# Design review: a minibinder for GstA

The site on glutathione S-transferase GstA from Enterobacteriaceae is a mostly helical surface where aliphatic and aromatic side chains lie among polar and charged ones. A binder must cover the nonpolar parts without burying polar groups that then lack a partner. All structures and binding effects described here are computed, not measured.

Target sequence: MASRIASCWPPTGSIARYKTLEWMNYIATELHKGFTPLFRPDTPEEYKPTVRALLEKKLQYVNESLKDDQWICGPRFTIADAYLFTVLRWARAVKLNMEGLSHIDAYMQRMAERPAVAAALEAEGLK

Starting binder, 80 residues: SEEEEFREFIKEVIKMLKQVFDEEESEELTEAVEEILKAVSSGSPFGGDPKSAVVIMLHILLGKIIDDIEEEKKKKKKKR

Modelled complex:
């Protein structure tokens, strides 16, 4: 029997699992950690434009990675998409320059248009 | 500690979810949640609110699963 969870968390040893782990690591270390200076109260204000520029460059990479895929790891939604969507909402909240990132825009719309996902965001007090 | 309190919170969430999922799915969900916790911890070792980030990620994950279940129900109705 196919598990309802296995579609989002592929089996150990599969190519899909390795790709999911690669993206989880990228999202954690390049995006999530990259936002930290914008959220810490002790970050010098003169450093923040550099942090923003670095994040915007990494978002361009994410945008290109979504060019031919519905989800970040390919045709299938995985836990990497839950993480990526969360981090991308931070990018909007801190008002990074996201002009021209059409694949990210479409991706965020695909996620937010799903009824149960939209309801989950509302329950957490998110737009 | 805050880390211990957070892990107890996650255990309670998983316990509630086990009432909806079968044993195999519950084990897979636990493994996925642990990978999420590992990634979030490596992404925000000193800042942010890791509890809030994980809660949002779990909501998004559960929302996607619910959507897929509803789509599956619609496909079965079409076969009638």
């Amino acid at each position: 029997m196919a598990s309802r969870i296995a579609s989002c968390w592929p089996p150990t040893g599969s190519i899909a699992r390795y790709k999911t782990l690669e993206w989880m690591n990228y999202i954690a270390t390049e995006l999530h950690k990259g936002f930290t200076p914008l959220f810490r109260p002790d970050t010098p204000e003169e450093y923040k434009p550099t942090v923003r520029a670095l994040l915007e460059k990494k978002l361009q990479y994410v945008n290109e990675s979504l060019k031919d895929d519905q989800w970040i790891c390919g045709p299938r939604f995985t836990i990497a998409d839950a993480y990526l969507f969360t981090v991308l909402r931070w990018a909007r909240a801190v008002k990074l320059n996201m002009e021209g990132l059409s694949h990210i825009d479409a991706y965020m719309q695909r996620m937010a248009e799903r009824p149960a996902v939209a309801a989950a965001l509302e329950a957490e007090g998110l737009k | 500690s805050e880390e211990e309190e957070f892990r107890e919170f996650i255990k309670e969430v998983i316990k509630m979810l086990k009432q909806v999922f079968d044993e195999e799915e519950s084990e897979e969900l636990t493994e996925a949640v642990e990978e999420i916790l590992k990634a979030v911890s490596s992404g925000s070792p000193f800042g942010g609110d890791p509890k809030s980030a994980v809660v949002i990620m779990l909501h998004i994950l559960l929302g996607k699963i619910i959507d897929d279940i509803e789509e599956e129900k619609k496909k079965k109705k079409k076969k009638r």

The binder meets the target mainly through its second and third helices. Every change is in the binder, and each variant is compared with the reference, the best design up to that point, beginning with the starting binder.

Variant 1. M57F+K64F+I66Q is predicted to impair binding. In the reference, M57 lies against target Y83 and T86, K64 against target F77, and I66 against target A116. The new rings may be too bulky, or glutamine too polar, but the variant has no reliable placement from which to judge.

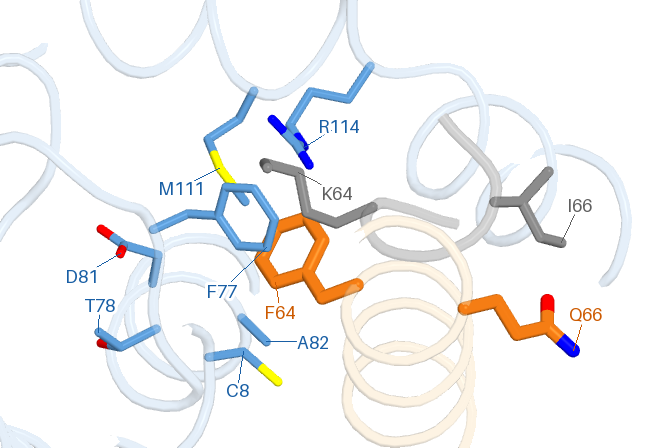
K64F and I66Q near target F77, A82 and R114, with old side chains gray, new ones orange and target residues blue. Each close-up shows one of several predicted models, with close polar atoms joined by dashes; a bond that most other predictions lack is treated as absent in the text.

Variant 2. For E31F+E35L+A39R, the predicted effect is negative. The changes remove E31's hydrogen bond to target W9 and salt bridge to target R17, replace the glutamate lying across target W9, L21 and I79, and put a long cation where alanine meets target Y83. The model cannot dock this variant with confidence, so the cause stays open.

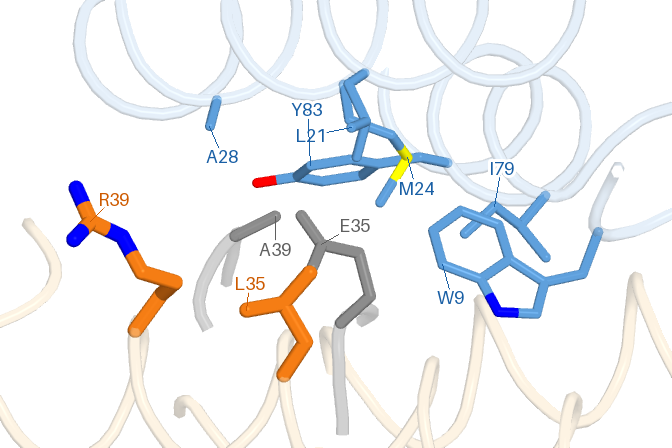
A39R and E35L overlaid on the earlier design's pose, with target W9, L21, M24 and Y83.

Variant 3. With M57T, the modelled interaction gets much stronger. Methionine rests against target Y83 and T86, whereas threonine touches target A82 and Y83 and hydrogen-bonds to target T86. A short side chain with both a methyl and a hydroxyl probably suits this partly polar spot. Binder E31 loses its salt bridge to target R17, evidently an affordable loss. This variant becomes the reference.

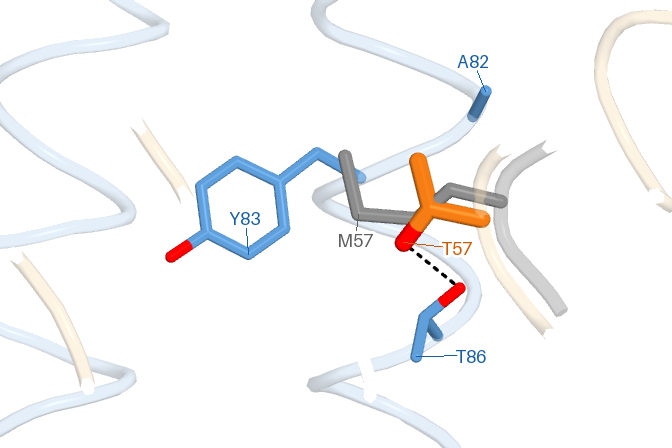
M57T beside target A82, Y83 and T86.

Variant 4. E35Q+D49L+G63D is expected to hurt badly. Position 35 loses its charge, and leucine cannot make D49's hydrogen bond to target H32. Aspartate adds a charge where G63 just brushes target A116 and V117. Any of these could matter, and no dependable complex emerges to separate them.

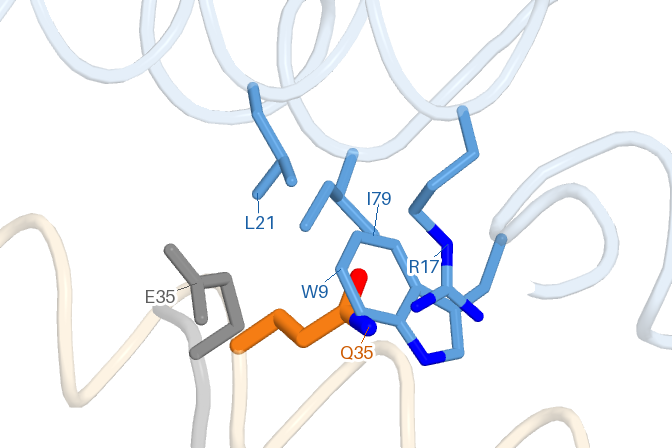
E35Q overlaid on the earlier design's pose, with target W9, R17, L21 and I79.

Variant 5. A32T is predicted to impair binding severely. Alanine sits against target W9, and with threonine the binder's placement becomes uncertain. A branched side chain may simply be too large beside that ring.

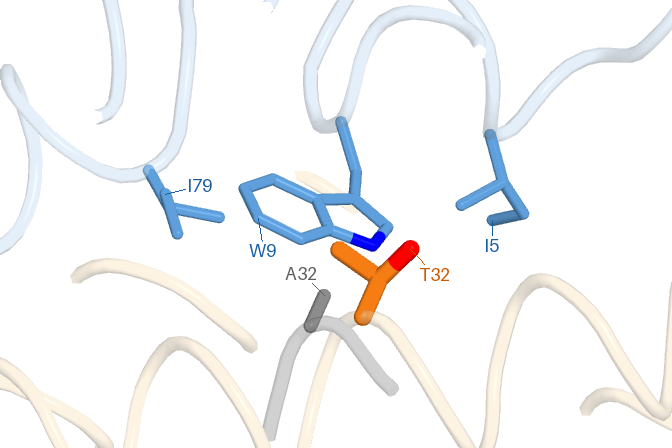
A32T overlaid on the earlier design's pose, with target I5, W9 and I79.

Variant 6. The predicted effect of E35Y+D49A+T57A is strongly negative. Tyrosine brings a large ring to the patch around target W9, L21 and I79, while the alanines give up side-chain hydrogen bonds to target H32 and T86. Without a trustworthy model of the complex, crowding and lost bonds remain equally plausible.

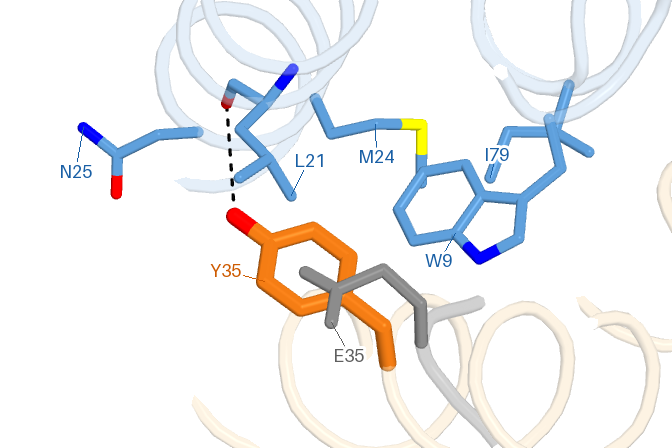
E35Y near target W9, L21, M24 and I79.

Variant 7. D67V makes the modelled interaction much weaker. D67 forms a salt bridge with target R114 and a hydrogen bond to the backbone of target A116. Valine can do neither and only grazes target P115 and A116, which suggests that the carboxylate is what holds this spot.

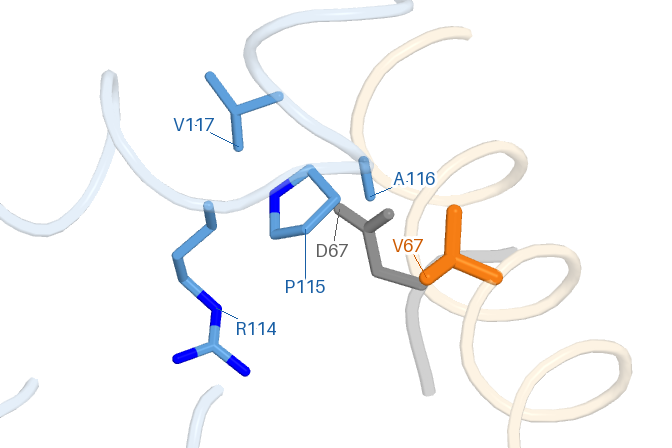
D67V beside target R114, P115, A116 and V117.

Variant 8. S44N+P50A+H59R is expected to help. R59 turns histidine's hydrogen bond to target E124 into a salt bridge, though it no longer reaches target A120. N44 keeps serine's contact with target H32, and A50 gives up proline's contacts with target F39 and W90. The charge pair is an attractive explanation but is not tested alone. All three changes pass into the new reference.

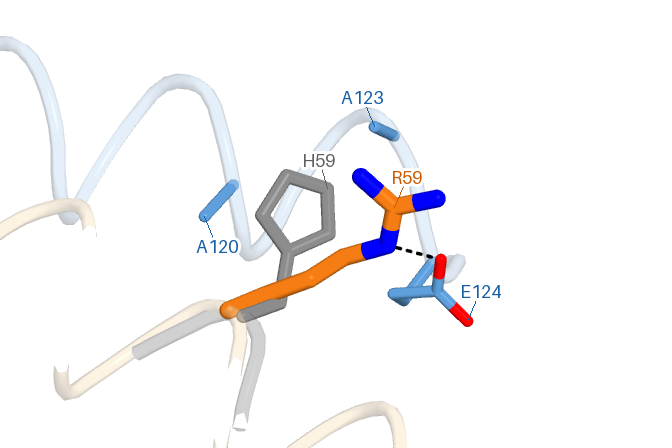
H59R with target A120, A123 and E124.

Variant 9. A32L+I60T+G63Y is predicted to impair binding greatly. L32 adds a contact with target I79, but binder E35 and I36 lose theirs. Y63 spreads over target A116, A119 and A120. I60 touches target A82, F85, M111 and L121, whereas threonine retains only A82. Emptying that hydrophobic pocket may outweigh the added contacts, although crowding at 32 could also contribute.

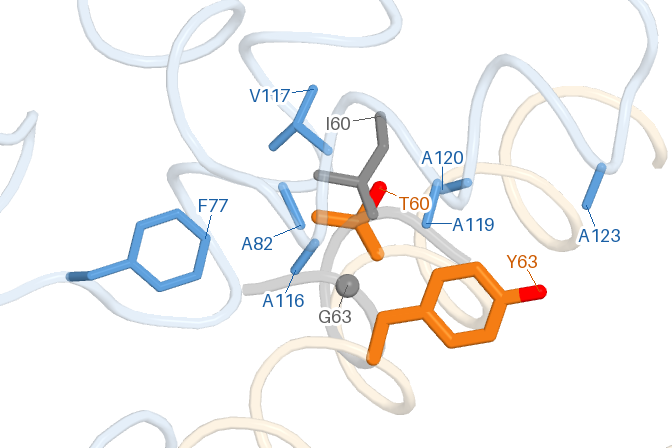
I60T and G63Y among target A82, A116, A119 and A120.

Variant 10. Under G43N+L61F+K64H, the modelled interaction gets weaker. N43 only skims target A28, and F61 trades leucine's contact with target F77 for one with target I5. H64 replaces a like-charge approach to target R114 with a hydrogen bond but loses lysine's contact with target W71. Relieving the apparent repulsion is not enough in this combination.

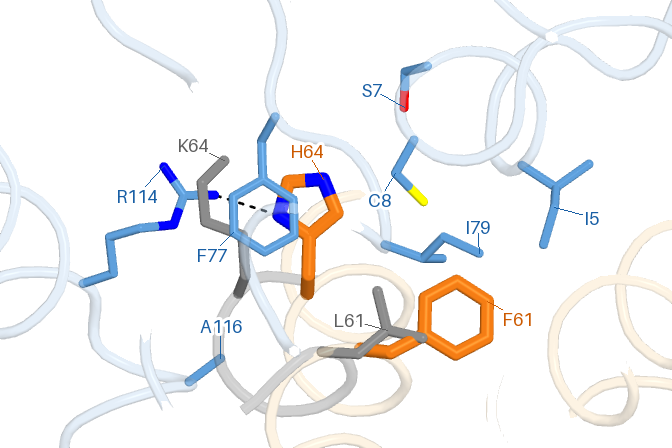
K64H and L61F near target I5, C8, F77, I79 and R114.

Variant 11. V40K+A53Y+E71K has a large negative predicted effect. The small V40 and A53, which sit against target Y83 and W90 respectively, give way to much longer side chains. E71K puts a positive charge where a salt bridge to target R114 was. Crowding and repulsion are both possible, but the model finds no convincing way to seat the binder.

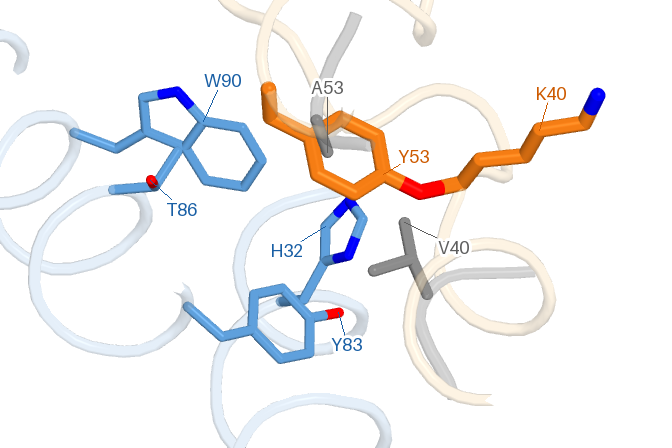
A53Y and V40K with target H32, Y83, T86 and W90.

Variant 12. A32T, now made in the current reference, is again expected to hurt badly. This time the binder docks, and threonine even hydrogen-bonds to target W9. However, binder E28 and E31 lose their interactions with that ring, and binder E35 loses target L21. Together with variants 5 and 9, this suggests that extra bulk at 32 disturbs the second helix's fit.

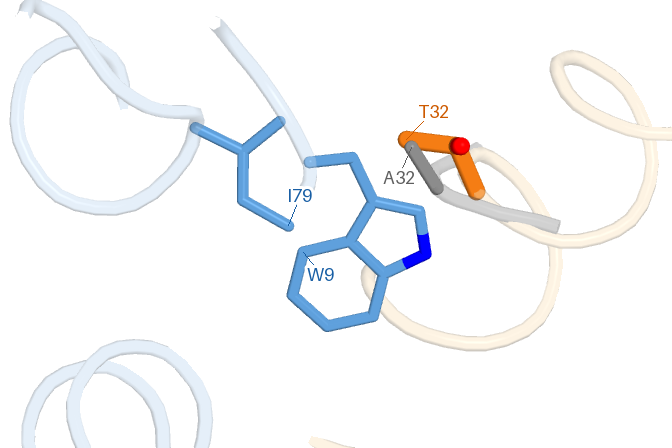
A32T beside target W9 and I79.

Variant 13. With D67I, the modelled interaction weakens sharply. Isoleucine touches target A116 but forfeits the salt bridge to target R114 and the hydrogen bonds to the backbone of target A116 and V117. Binder I60, L61 and K64 also shed contacts. As with valine, a nonpolar side chain appears unable to replace this polar anchor.

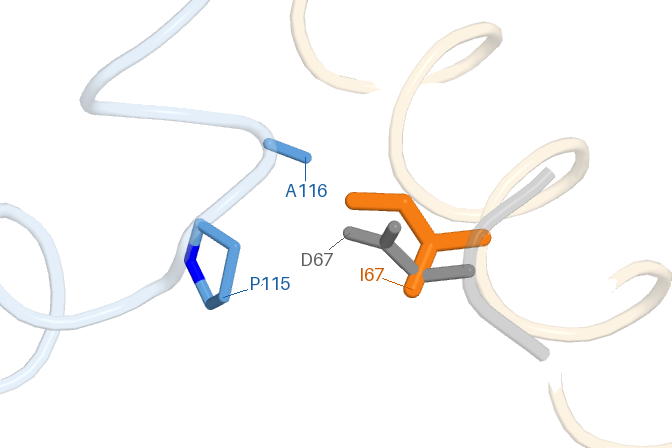
D67I with target P115 and A116, the old binder overlaid on the new pose.

Variant 14. E71Q is predicted to impair binding. Glutamine is close to glutamate in size but neutral, and the salt bridge to target R114 dwindles to a marginal contact. Charge therefore seems to be what this position supplies.

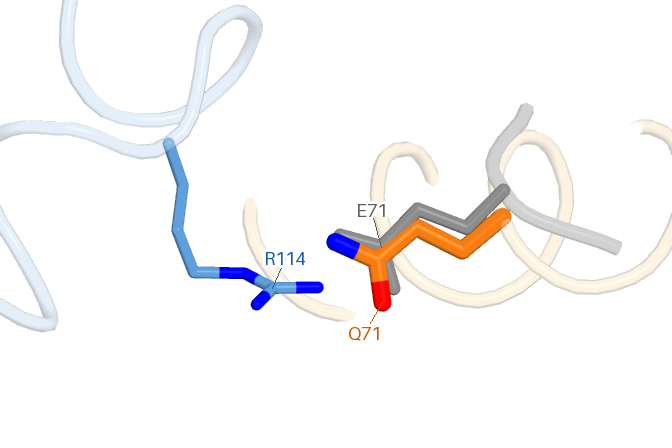
E71Q next to target R114.

Variant 15. The predicted effect of E25F is negative. In the reference, E25 hardly reaches target A2, while phenylalanine settles against target I5. Binder I36 and N44 also gain interactions, but binder E28 and E31 lose theirs with target W9. These mixed shifts do not clearly explain the result.

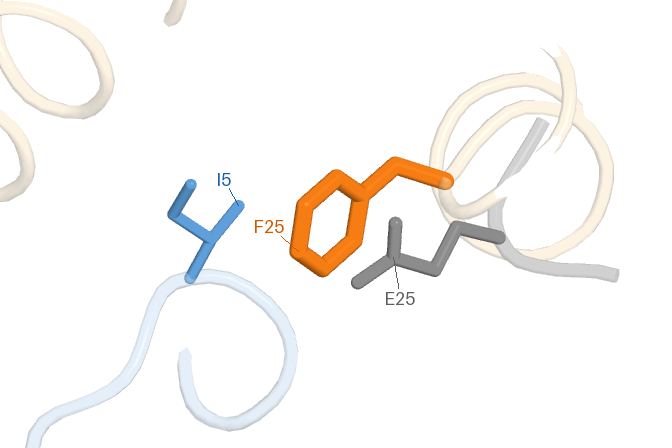
E25F with target I5, the old binder overlaid on the new pose.

Variant 16. K38S+D49S+I56L is predicted to improve binding. Position 38 has no lasting target contact before or after, and L56 meets target T86 and E124 just as isoleucine does. D49 by now only brushes target F39, whereas serine lies against it and hydrogen-bonds to target H32. Binder N44 gains hydrogen bonds to the backbone of target A28 and K33, though these also appear in variant 15. S49 is a plausible but unisolated contributor, and all three changes are kept.

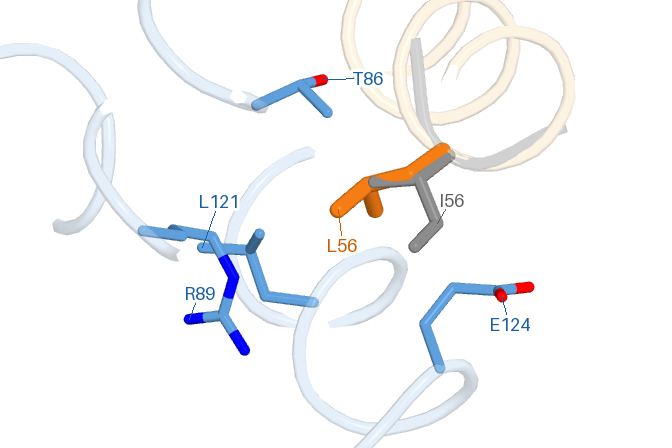
I56L among target T86, R89, L121 and E124.

Variant 16 is the best design overall. It carries K38S+S44N+D49S+P50A+I56L+T57 in place of the starting residues, the last from M57T, along with H59R. Its interface is modelled with confidence, and its predicted binding is far better than that of the starting binder.

Final binder: SEEEEFREFIKEVIKMLKQVFDEEESEELTEAVEEILSAVSSGNPFGGSAKSAVVLTLRILLGKIIDDIEEEKKKKKKKR

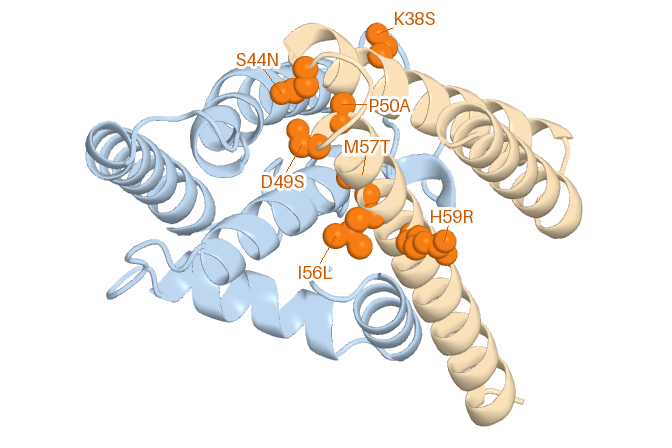
The whole final complex, with the target pale blue, the binder pale orange and side chains that differ from the start as orange spheres.

The predictions favor a binder with compact side chains at the center of the interface and well-placed acids toward the end of its third helix. The clearest evidence comes from single changes. Position 57 prefers threonine, hydrogen-bonded to target T86, over methionine. Position 32 does best as alanine against target W9. Aspartate at 67 and glutamate at 71 pair with target R114, with D67 also engaging the neighboring target backbone.

Combined changes give softer support for the rest. Aliphatic I60 and L61 cover the hydrophobic surface formed by target A82, F85, M111, C8, F77 and I79. Binder E35 lies across target W9, L21 and I79, and small V40 and A53 meet target Y83 and W90. R59 complements target E124, while polar N44 and S49 suit target H32.

The predictions argue against enlarging position 32, removing the negative charge at 67 or 71, and probably shrinking I60. Every variant that introduces phenylalanine or tyrosine is also predicted to bind less well, although only E25F tests such a change alone.